Nanobody against a type 12 methyltransferase from Cyanophyceae, mutation by mutation

The target is a type 12 methyltransferase from Cyanophyceae, possibly one domain of a longer protein. The binder is a nanobody, a single antibody domain that reaches its target mostly through three loops, CDR1 to CDR3.

Target sequence: MLEANGLASWFKEEQQKTENWYLASSNPYQQSGWGSTPARWRCVREVILTAVNKNGSFLDVGCANGLLLESLIQWASEQKIQLIPYGIDISSRLIELACQRLPDFTNNFAIANALYWRSTTQYDFIHTLLEYVPSQLHSDYIQQLFNTVKQGGRLIISSYSNRSRQQQTFDVVQYLKQLGYPVAGNASTQEEDGWILTRVAWIEKR

Starting binder sequence: QVQLQESGGGLVQAGGSLRLSCAASGSVTADDIMGWYRQAPGKQREFVAISFLGIRSYAGSVKGRFTISRDNAKNTVYLQMNSLEPEDTAVYYCNVITERGSYWGQGTQVTVSA

Backbone model:
């Protein structure tokens, strides 16, 4: 485990970078970490719903401006699945935007560091990306979130690429298997030439 | 309004192939999202594949075995299913997402025998 001083500095620096990126524009797709059209946004992110197999609560850990949560709720409802959104993010500014976006669910959002946040509530679905915490803490992070999943629920882990920076997705399926988790499923989105835009994997709590 | 008609289902032995087709009529354009879902008995409907322009998404259980393709001149989406396994047995549904809403076909049965 990192020393508390070095870990706090790491999160402070990452928070500042994230806020600078997300808040540089009024475009909600940039604020969510993706500067693309609504149609492309859907094709690239709807793949996350492959893990969603029932009505239930959906916690997005690192929810930013809430665009992904709003989108998943809407897309799920088109498939007659009702999701109740919950979100946490370290940035108070982004949580404020998420509450404005989803005003009926203001009490379901919290300002928190994902690594230290603990909930008395368990969730049917928890979604996150591993990049929100330092890489040496990924195994502990996964276990902490999995403990917060309801029986019969799922921990969903995504990895997004950044093609302009030649940053391919992280192989979440392989990583979870290496840690000893039985991967319940996965899905991906790719461009015509095989570049992977999104990988999603999930583990199920029995 | 959009109407969808699936075809190409049937009975096939494990290891075999099938090609599903879905013809869309009504207000469907090249910019609409088209895809395939499936539902096995006693299970929820699950995602199989989506096509939007040059972008394609697949469930991991079918990636590498199934290929989605699209003929915009005919408003038709296809699912080429190779290396079929008994676990692929399901009713396969075509889906089209437009600005007006999401539309579903009536489904076509695929049965894969051991």

Residues are numbered sequentially along each chain as shown, so binder positions may differ from standard antibody numbering.

The site on the target has two main parts. One is a helix where A39, R40, R42, C43 and T50 offer a mix of small, greasy and positively charged surface. The other is a strand running from N186 to Q190, with E192 just beyond it and L197 nearby. In the starting design, CDR2 lies along that strand and forms backbone-to-backbone hydrogen bonds: G54 with E192, R56 with Q190 and Y58 with S188, continued by framework G60 with N186. The side chains of I33, F52, I55 and I97 rest against the helix, and I55 also reaches L197. Framework residues Y37, F47 and K63 contact Q79, T50 and the S188/Q190 pair, respectively.

All structures and all effects on binding described here come from a structure prediction model's view of the interface, and no experiment has confirmed any of them.

1. The first design carries R56T, in CDR2. In the starting design, which is the current lead, binder R56 meets target Q190 through a backbone-to-backbone hydrogen bond. The R56T mutation is predicted to compromise affinity for the target severely, so the lead stays as it is. The model no longer places T56 with confidence, so its contacts cannot be read. The old contact runs through the backbone, which any residue can offer, so the contacts do not explain the size of the loss.

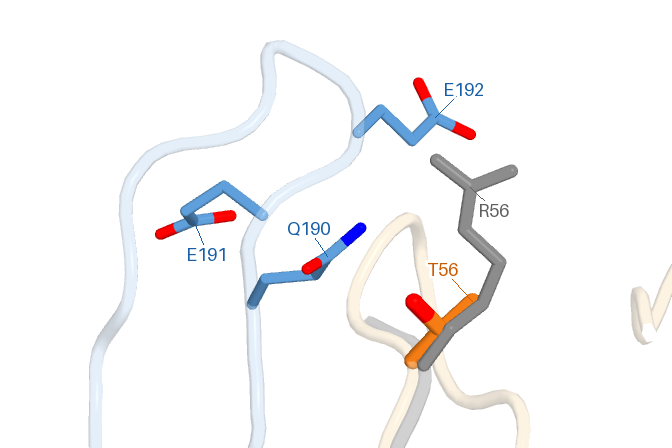
R56T on the binder, with target residues Q190, E191 and E192; the old side chain is gray, the new one orange and the target's residues blue. These views use one predicted model apiece and draw its polar contacts as dashes; the description keeps to bonds found in a majority of the models.

2. The next design carries S57A, also in CDR2. Binder S57 hydrogen-bonds to target T189 and sits against it. The model passes S57A with predicted affinity up, a plain gain, and A57 is carried forward in the new lead. A57 gives up the hydrogen bond but still rests against T189, while binder F47 now also reaches target V47. Probably a small, nonpolar side chain suits this close contact well enough to do without the hydroxyl.

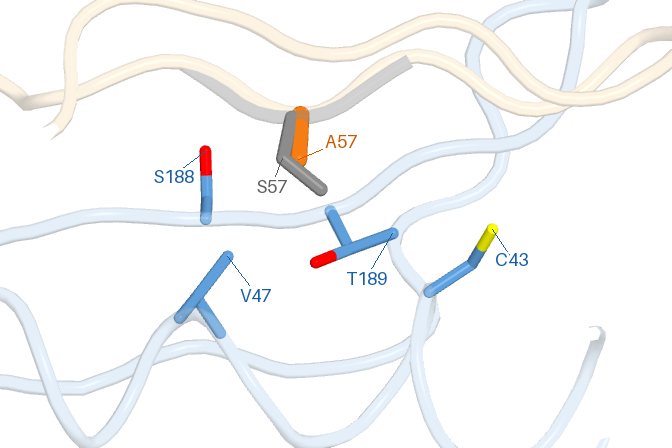
S57A on the binder, with target residues C43, V47, S188 and T189.

3. This design puts R56T into the current lead, which now has A57. As before, binder R56 pairs with target Q190 backbone to backbone. As for R56T, the binder is predicted to end up binding far worse, and R56 is kept. Again T56 has no reliable placement. Having A57 next door does not rescue the mutation, and the contacts still offer no clear reason.

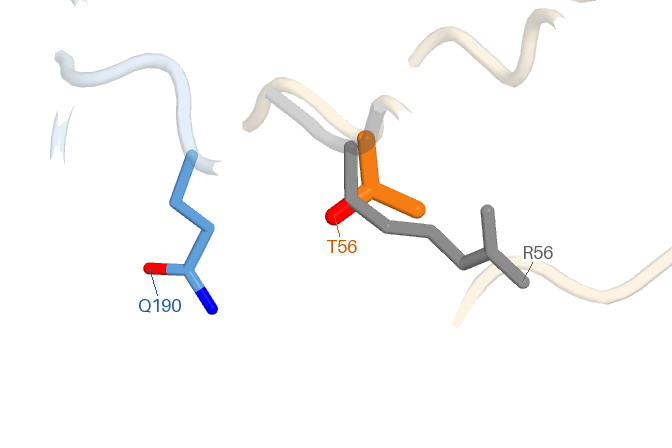
R56T on the binder carrying A57, with target residue Q190.

4. Here the mutation is I55S, near the tip of CDR2. In the current lead, binder I55 nestles among target R40, C43 and L197. For the I55S variant, predicted affinity relative to the current lead falls a long way, and I55 stays. The model gives no dependable position for S55. Serine is smaller and polar, so it likely cannot replace the greasy contact with C43 and L197.

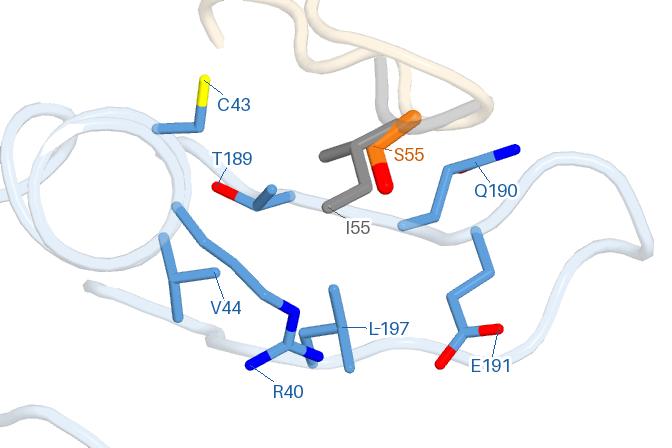
I55S on the binder, laid onto the earlier design's pose, with target residues R40, C43, V44, T189, Q190, E191 and L197.

5. A change is made to the binder at G54, in CDR2: G54Y. The glycine has no side chain to offer and meets target E192 through a backbone-to-backbone hydrogen bond. The predicted outcome for binding is a plain decline, and G54 is retained. Y54 keeps the backbone bond and lies against E191 and E192. The extra contact does not pay, perhaps because a bulky aromatic ring is a poor match for two acidic side chains.

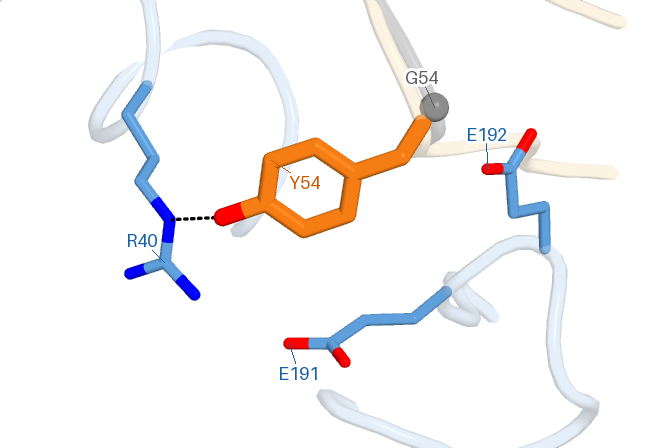
G54Y on the binder, with target residues R40, E191 and E192.

6. The mutation in this design is I33M, in CDR1. Binder I33 sits against target A39 and R42 in the current lead. The I33M mutation is predicted to compromise affinity for the target badly, and I33 remains. M33 cannot be placed with confidence. Both residues are nonpolar, so greasiness alone is not enough here; the longer, more flexible methionine may simply fit less well.

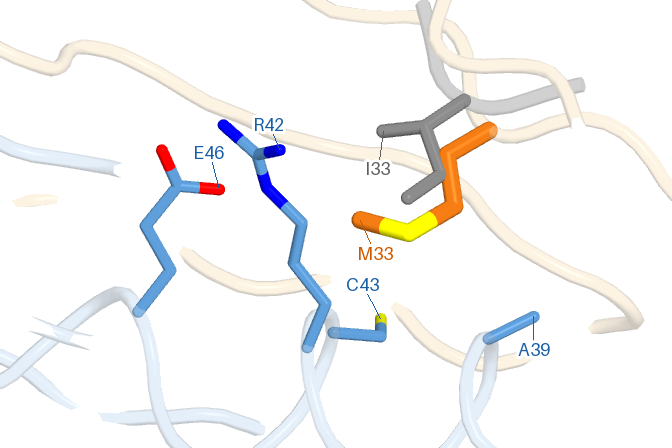
I33M on the binder, with target residues A39, R42, C43 and E46.

7. This design carries Y58G, at the far end of CDR2. Binder Y58 touches target S188 through a backbone-to-backbone hydrogen bond, with no steady contact from its ring. The model marks Y58G as predicted affinity down, by a large margin, and Y58 is kept. No trustworthy contact survives for G58. Glycine lacks a side chain and makes the backbone more flexible, which may loosen the strand that has to line up with S188.

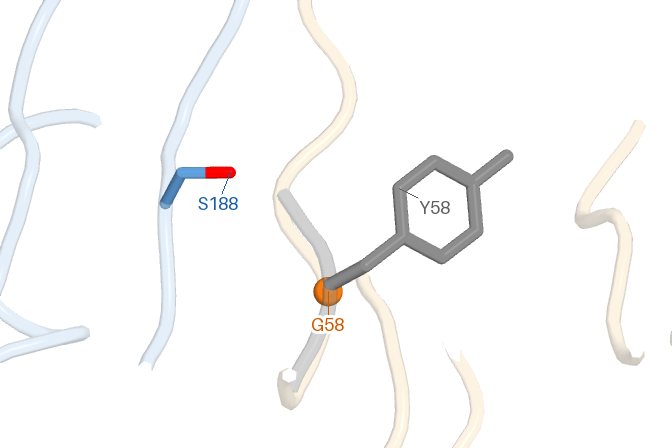
Y58G on the binder, with target residue S188.

8. Two mutations come together here, F52R and R56K, both in CDR2. Binder F52 covers target A39, R40 and C43, while R56 holds its backbone bond with Q190. As for F52R with R56K, the binder is predicted to end up binding far worse, and neither mutation is kept. Neither new residue is confidently placed. An arginine at 52 would bring positive charge towards R40, a plausible problem, but this design cannot separate the two mutations.

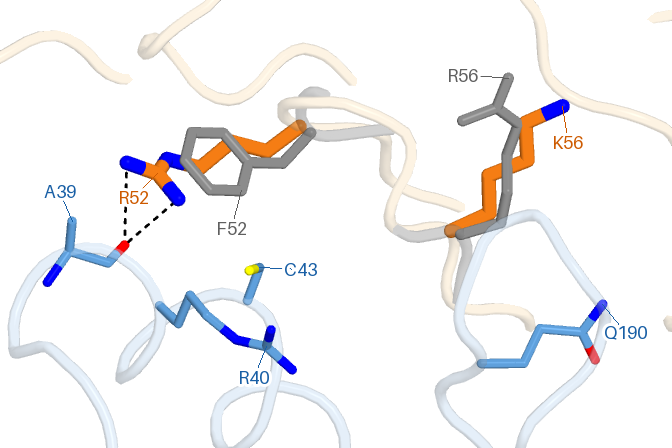
F52R and R56K on the binder, with target residues A39, R40, C43 and Q190.

9. Position 54 is changed again, now with G54D. Binder G54 still contributes its backbone bond with target E192. For the G54D variant, predicted affinity relative to the current lead stays about level, and the lead keeps G54. D54 retains the backbone bond and sits against E192, but its negative charge lies close to that of E191. Meanwhile binder R56 forms a salt bridge with E192. The repulsion and the new salt bridge may roughly cancel.

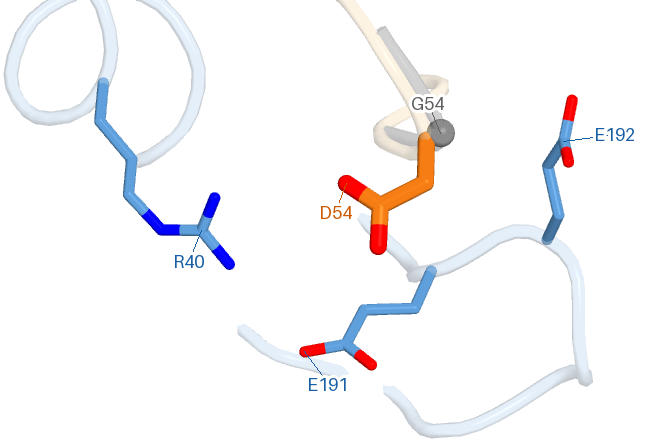
G54D on the binder, with target residues R40, E191 and E192.

10. A change is made to the binder at L53, in CDR2: L53K. Binder L53 has no steady contact with the target. The predicted outcome for binding is a plain improvement, and K53 joins A57 in the current lead. K53 has no steady contact with the target either, so the contacts do not explain the gain. One possibility is that a charged side chain is more at ease than a greasy one where the target does not cover it.

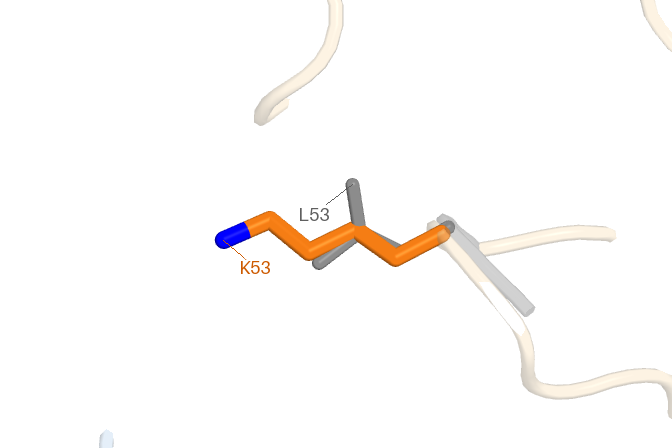
L53K on the binder, with no target residue close enough to be drawn.

11. This design carries R56T on the current lead, which now has both K53 and A57. Binder R56 again bonds backbone to backbone with target Q190. The R56T mutation is predicted to boost affinity for the target plainly, and T56 is carried forward. T56 keeps the backbone pairing and adds hydrogen bonds to Q190 from both its backbone and its side chain. Threonine's small polar side chain plausibly suits Q190, but only in this setting: the same mutation fails in the background that differs by L53K alone. How K53 makes the difference is not visible in the contacts.

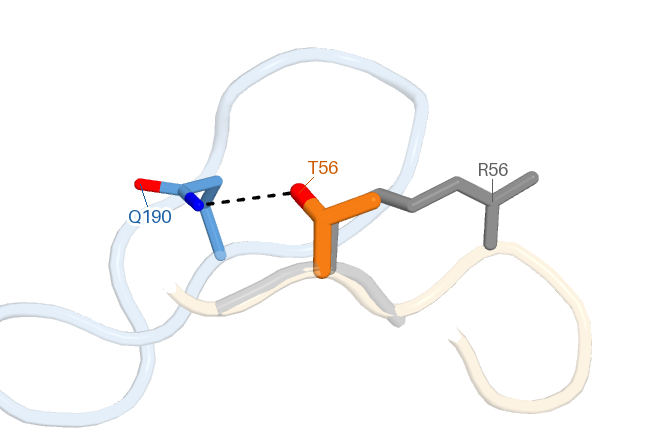
R56T on the binder carrying K53 and A57, with target residue Q190.

12. Two CDR2 mutations are made at once, F52M and Y58L. Binder F52 lies over target A39, R40 and C43, and Y58 keeps its backbone bond with S188. The model returns F52M with Y58L as predicted affinity down, by a large margin, so F52 and Y58 stay. M52 and L58 preserve those contacts, yet the side-chain hydrogen bond from T56 to Q190 disappears, as does the one from K63 to Q190. Losing these polar contacts may contribute, though the share of each mutation is unknown.

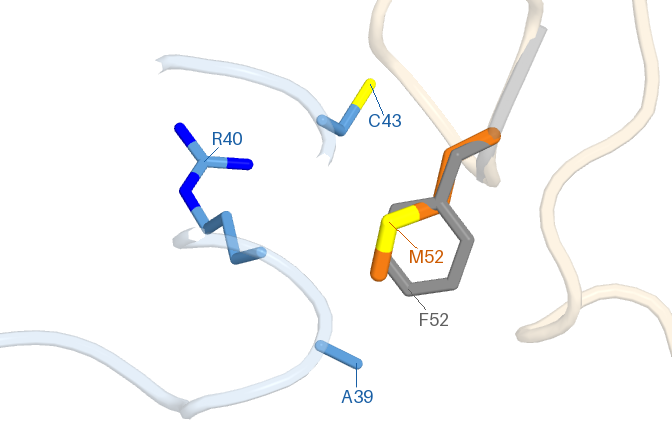
F52M on the binder, with target residues A39, R40 and C43.

13. I55S is made on the current lead, now with K53, T56 and A57. Binder I55 still fits against target R40, C43 and L197. As for I55S, the binder is predicted to end up binding far worse, and I55 is retained. S55 has no settled position. The new neighbors do not compensate, which fits the idea that a small polar residue cannot fill this greasy spot.

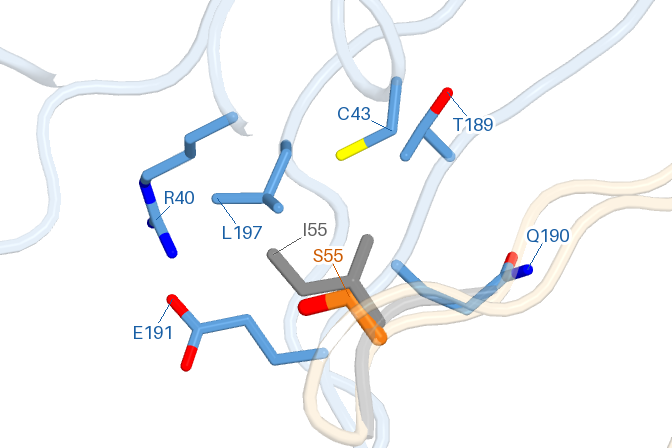
I55S on the binder carrying K53, T56 and A57, laid onto the earlier design's pose, with target residues R40, C43, T189, Q190, E191 and L197.

14. The mutations here are I97Y and S102N, both in CDR3. Binder I97 rests against target R42, while S102 makes only glancing contact with E78. For the I97Y and S102N variant, predicted affinity relative to the current lead falls sharply, and both original residues stay. Y97 still touches R42, and N102 gains a hydrogen bond and closer contact with E78. Local contacts therefore look as good or better, and they do not explain the loss or assign it to either mutation.

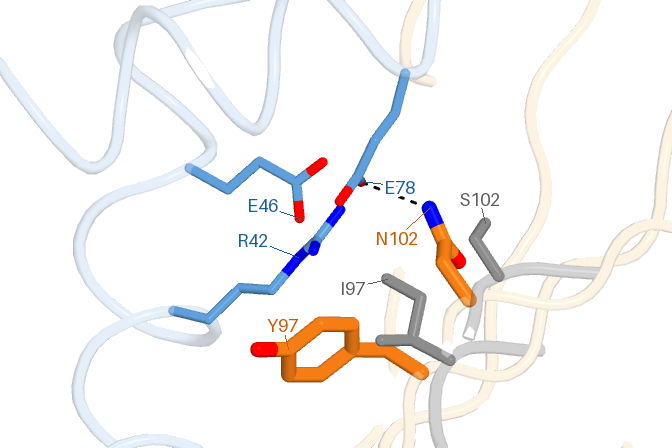
I97Y and S102N on the binder, with target residues R42, E46 and E78.

15. A change is made to the binder at I55: I55Y. The isoleucine occupies the space by target R40, C43 and L197. The predicted outcome for binding is a large decline, and I55 is kept. The model finds no dependable placement for Y55. Tyrosine is larger than isoleucine and carries a polar group, so it is probably too big for a spot where serine seems too small and too polar.

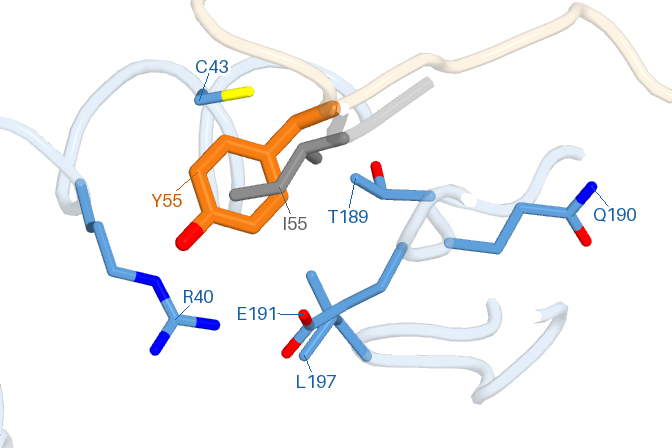
I55Y on the binder, with target residues R40, C43, T189, Q190, E191 and L197.

16. This design carries A57H, in CDR2. Binder A57 sits snugly against target T189. The A57H mutation is predicted to compromise affinity for the target heavily, and A57 remains. H57 cannot be positioned reliably. The likely reason is size: histidine is much bulkier than alanine or the original serine.

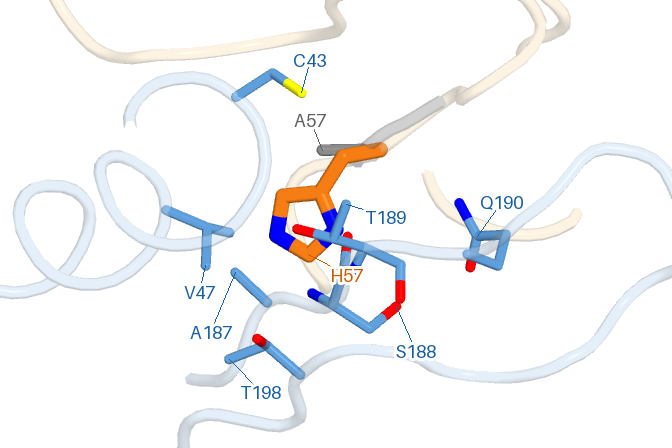
A57H on the binder, laid onto the earlier design's pose, with target residues C43, V47, A187, S188, T189, Q190 and T198.

17. Y58F in CDR2 and I97R in CDR3 are made together. Binder Y58 bonds to target S188 through its backbone only, and I97 rests against R42. The model reports Y58F with I97R as predicted affinity up, a plain gain, and both mutations enter the current lead. F58 keeps the backbone bond. R97 forms a salt bridge with E46 while lying close to the like-charged R42, and the side chain of binder Q44 now hydrogen-bonds to the backbone of N53. The opposite charge of E46 may favor R97, but the gain cannot be assigned to either mutation.

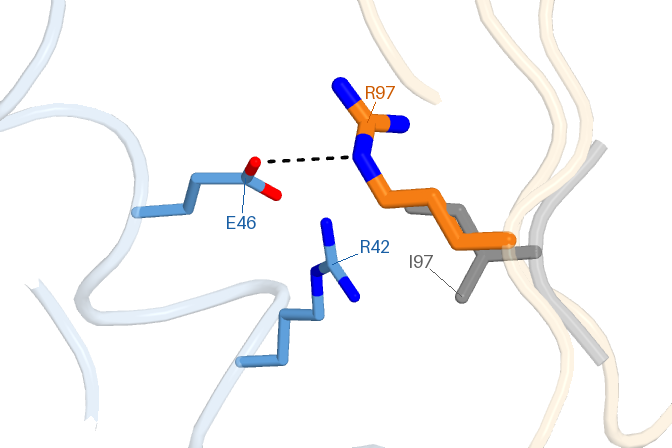
I97R on the binder, with target residues R42 and E46.

18. The mutation here is R97V, in CDR3. Binder R97 has its salt bridge with target E46 and its uneasy closeness to R42. As for R97V, the binder is predicted to end up binding about as well as before, and the lead keeps R97. V97 still touches R42, but the salt bridge is gone, and so is the bond from Q44 to N53. Losing an attraction and a repulsion together may come out nearly even.

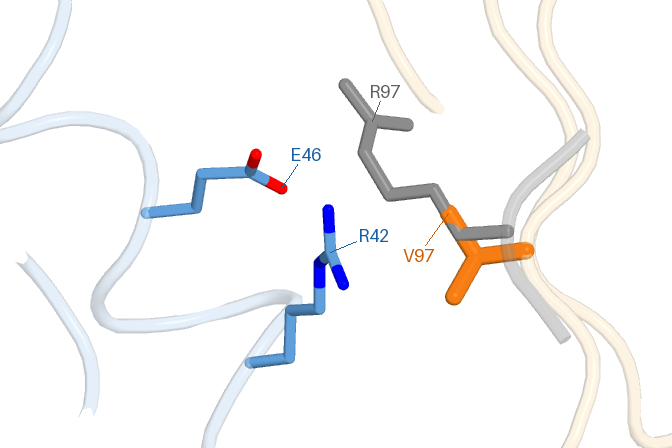
R97V on the binder, with target residues R42 and E46.

The overall best is therefore the lead from the paired Y58F and I97R design. It carries L53K, R56T, S57A, Y58F and I97R, and its predicted affinity is far better than that of the starting design.

Final binder sequence: QVQLQESGGGLVQAGGSLRLSCAASGSVTADDIMGWYRQAPGKQREFVAISFKGITAFAGSVKGRFTISRDNAKNTVYLQMNSLEPEDTAVYYCNVRTERGSYWGQGTQVTVSA

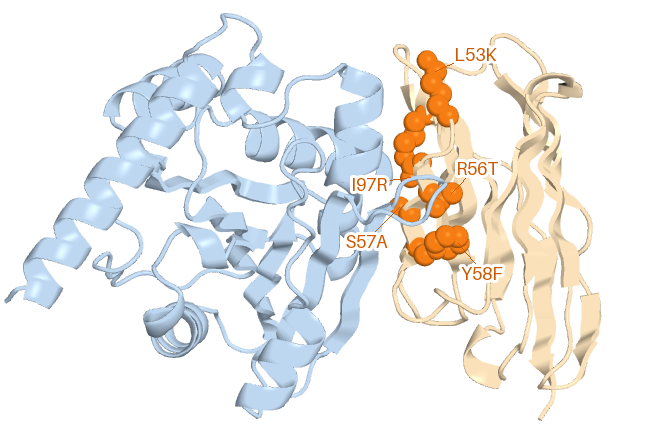
The whole final complex, with the target pale blue, the binder pale orange and the side chains that differ from the start shown as orange spheres.

What this target wants, as far as the predictions go, is a CDR2 that lies neatly along the 186 to 192 stretch and greasy side chains that fit the helix beside it. The backbone bonds from binder positions 54, 56, 58 and 60 form the frame. Position 54 favors glycine; aspartate comes out about even, and tyrosine worse, beside E191 and E192. Position 58 favors a residue with a side chain: glycine is predicted to be very costly, and phenylalanine is accepted in a design that improves, though its own share is unproven.

Against the helix, position 55 calls for isoleucine, since both serine and tyrosine fail, and position 33 favors isoleucine over methionine. Phenylalanine at 52 is the safe choice, although both alternatives were tried only alongside other mutations. Position 57 needs something small, with alanine favored over serine and histidine predicted to be far worse.

Position 56 depends on its surroundings. Threonine is favored with lysine at 53 and strongly disfavored with leucine there, so these two positions are best considered together. At 97, arginine and valine look about equal, so the salt bridge to E46 seems optional; tyrosine was tried only with S102N, and that pair does badly.

The main things to avoid are bulk at 57, a change of size or polarity at 55, and glycine at 58. New contacts are also not enough by themselves: G54Y and the I97Y and S102N pair both gain some, and both are predicted to bind worse.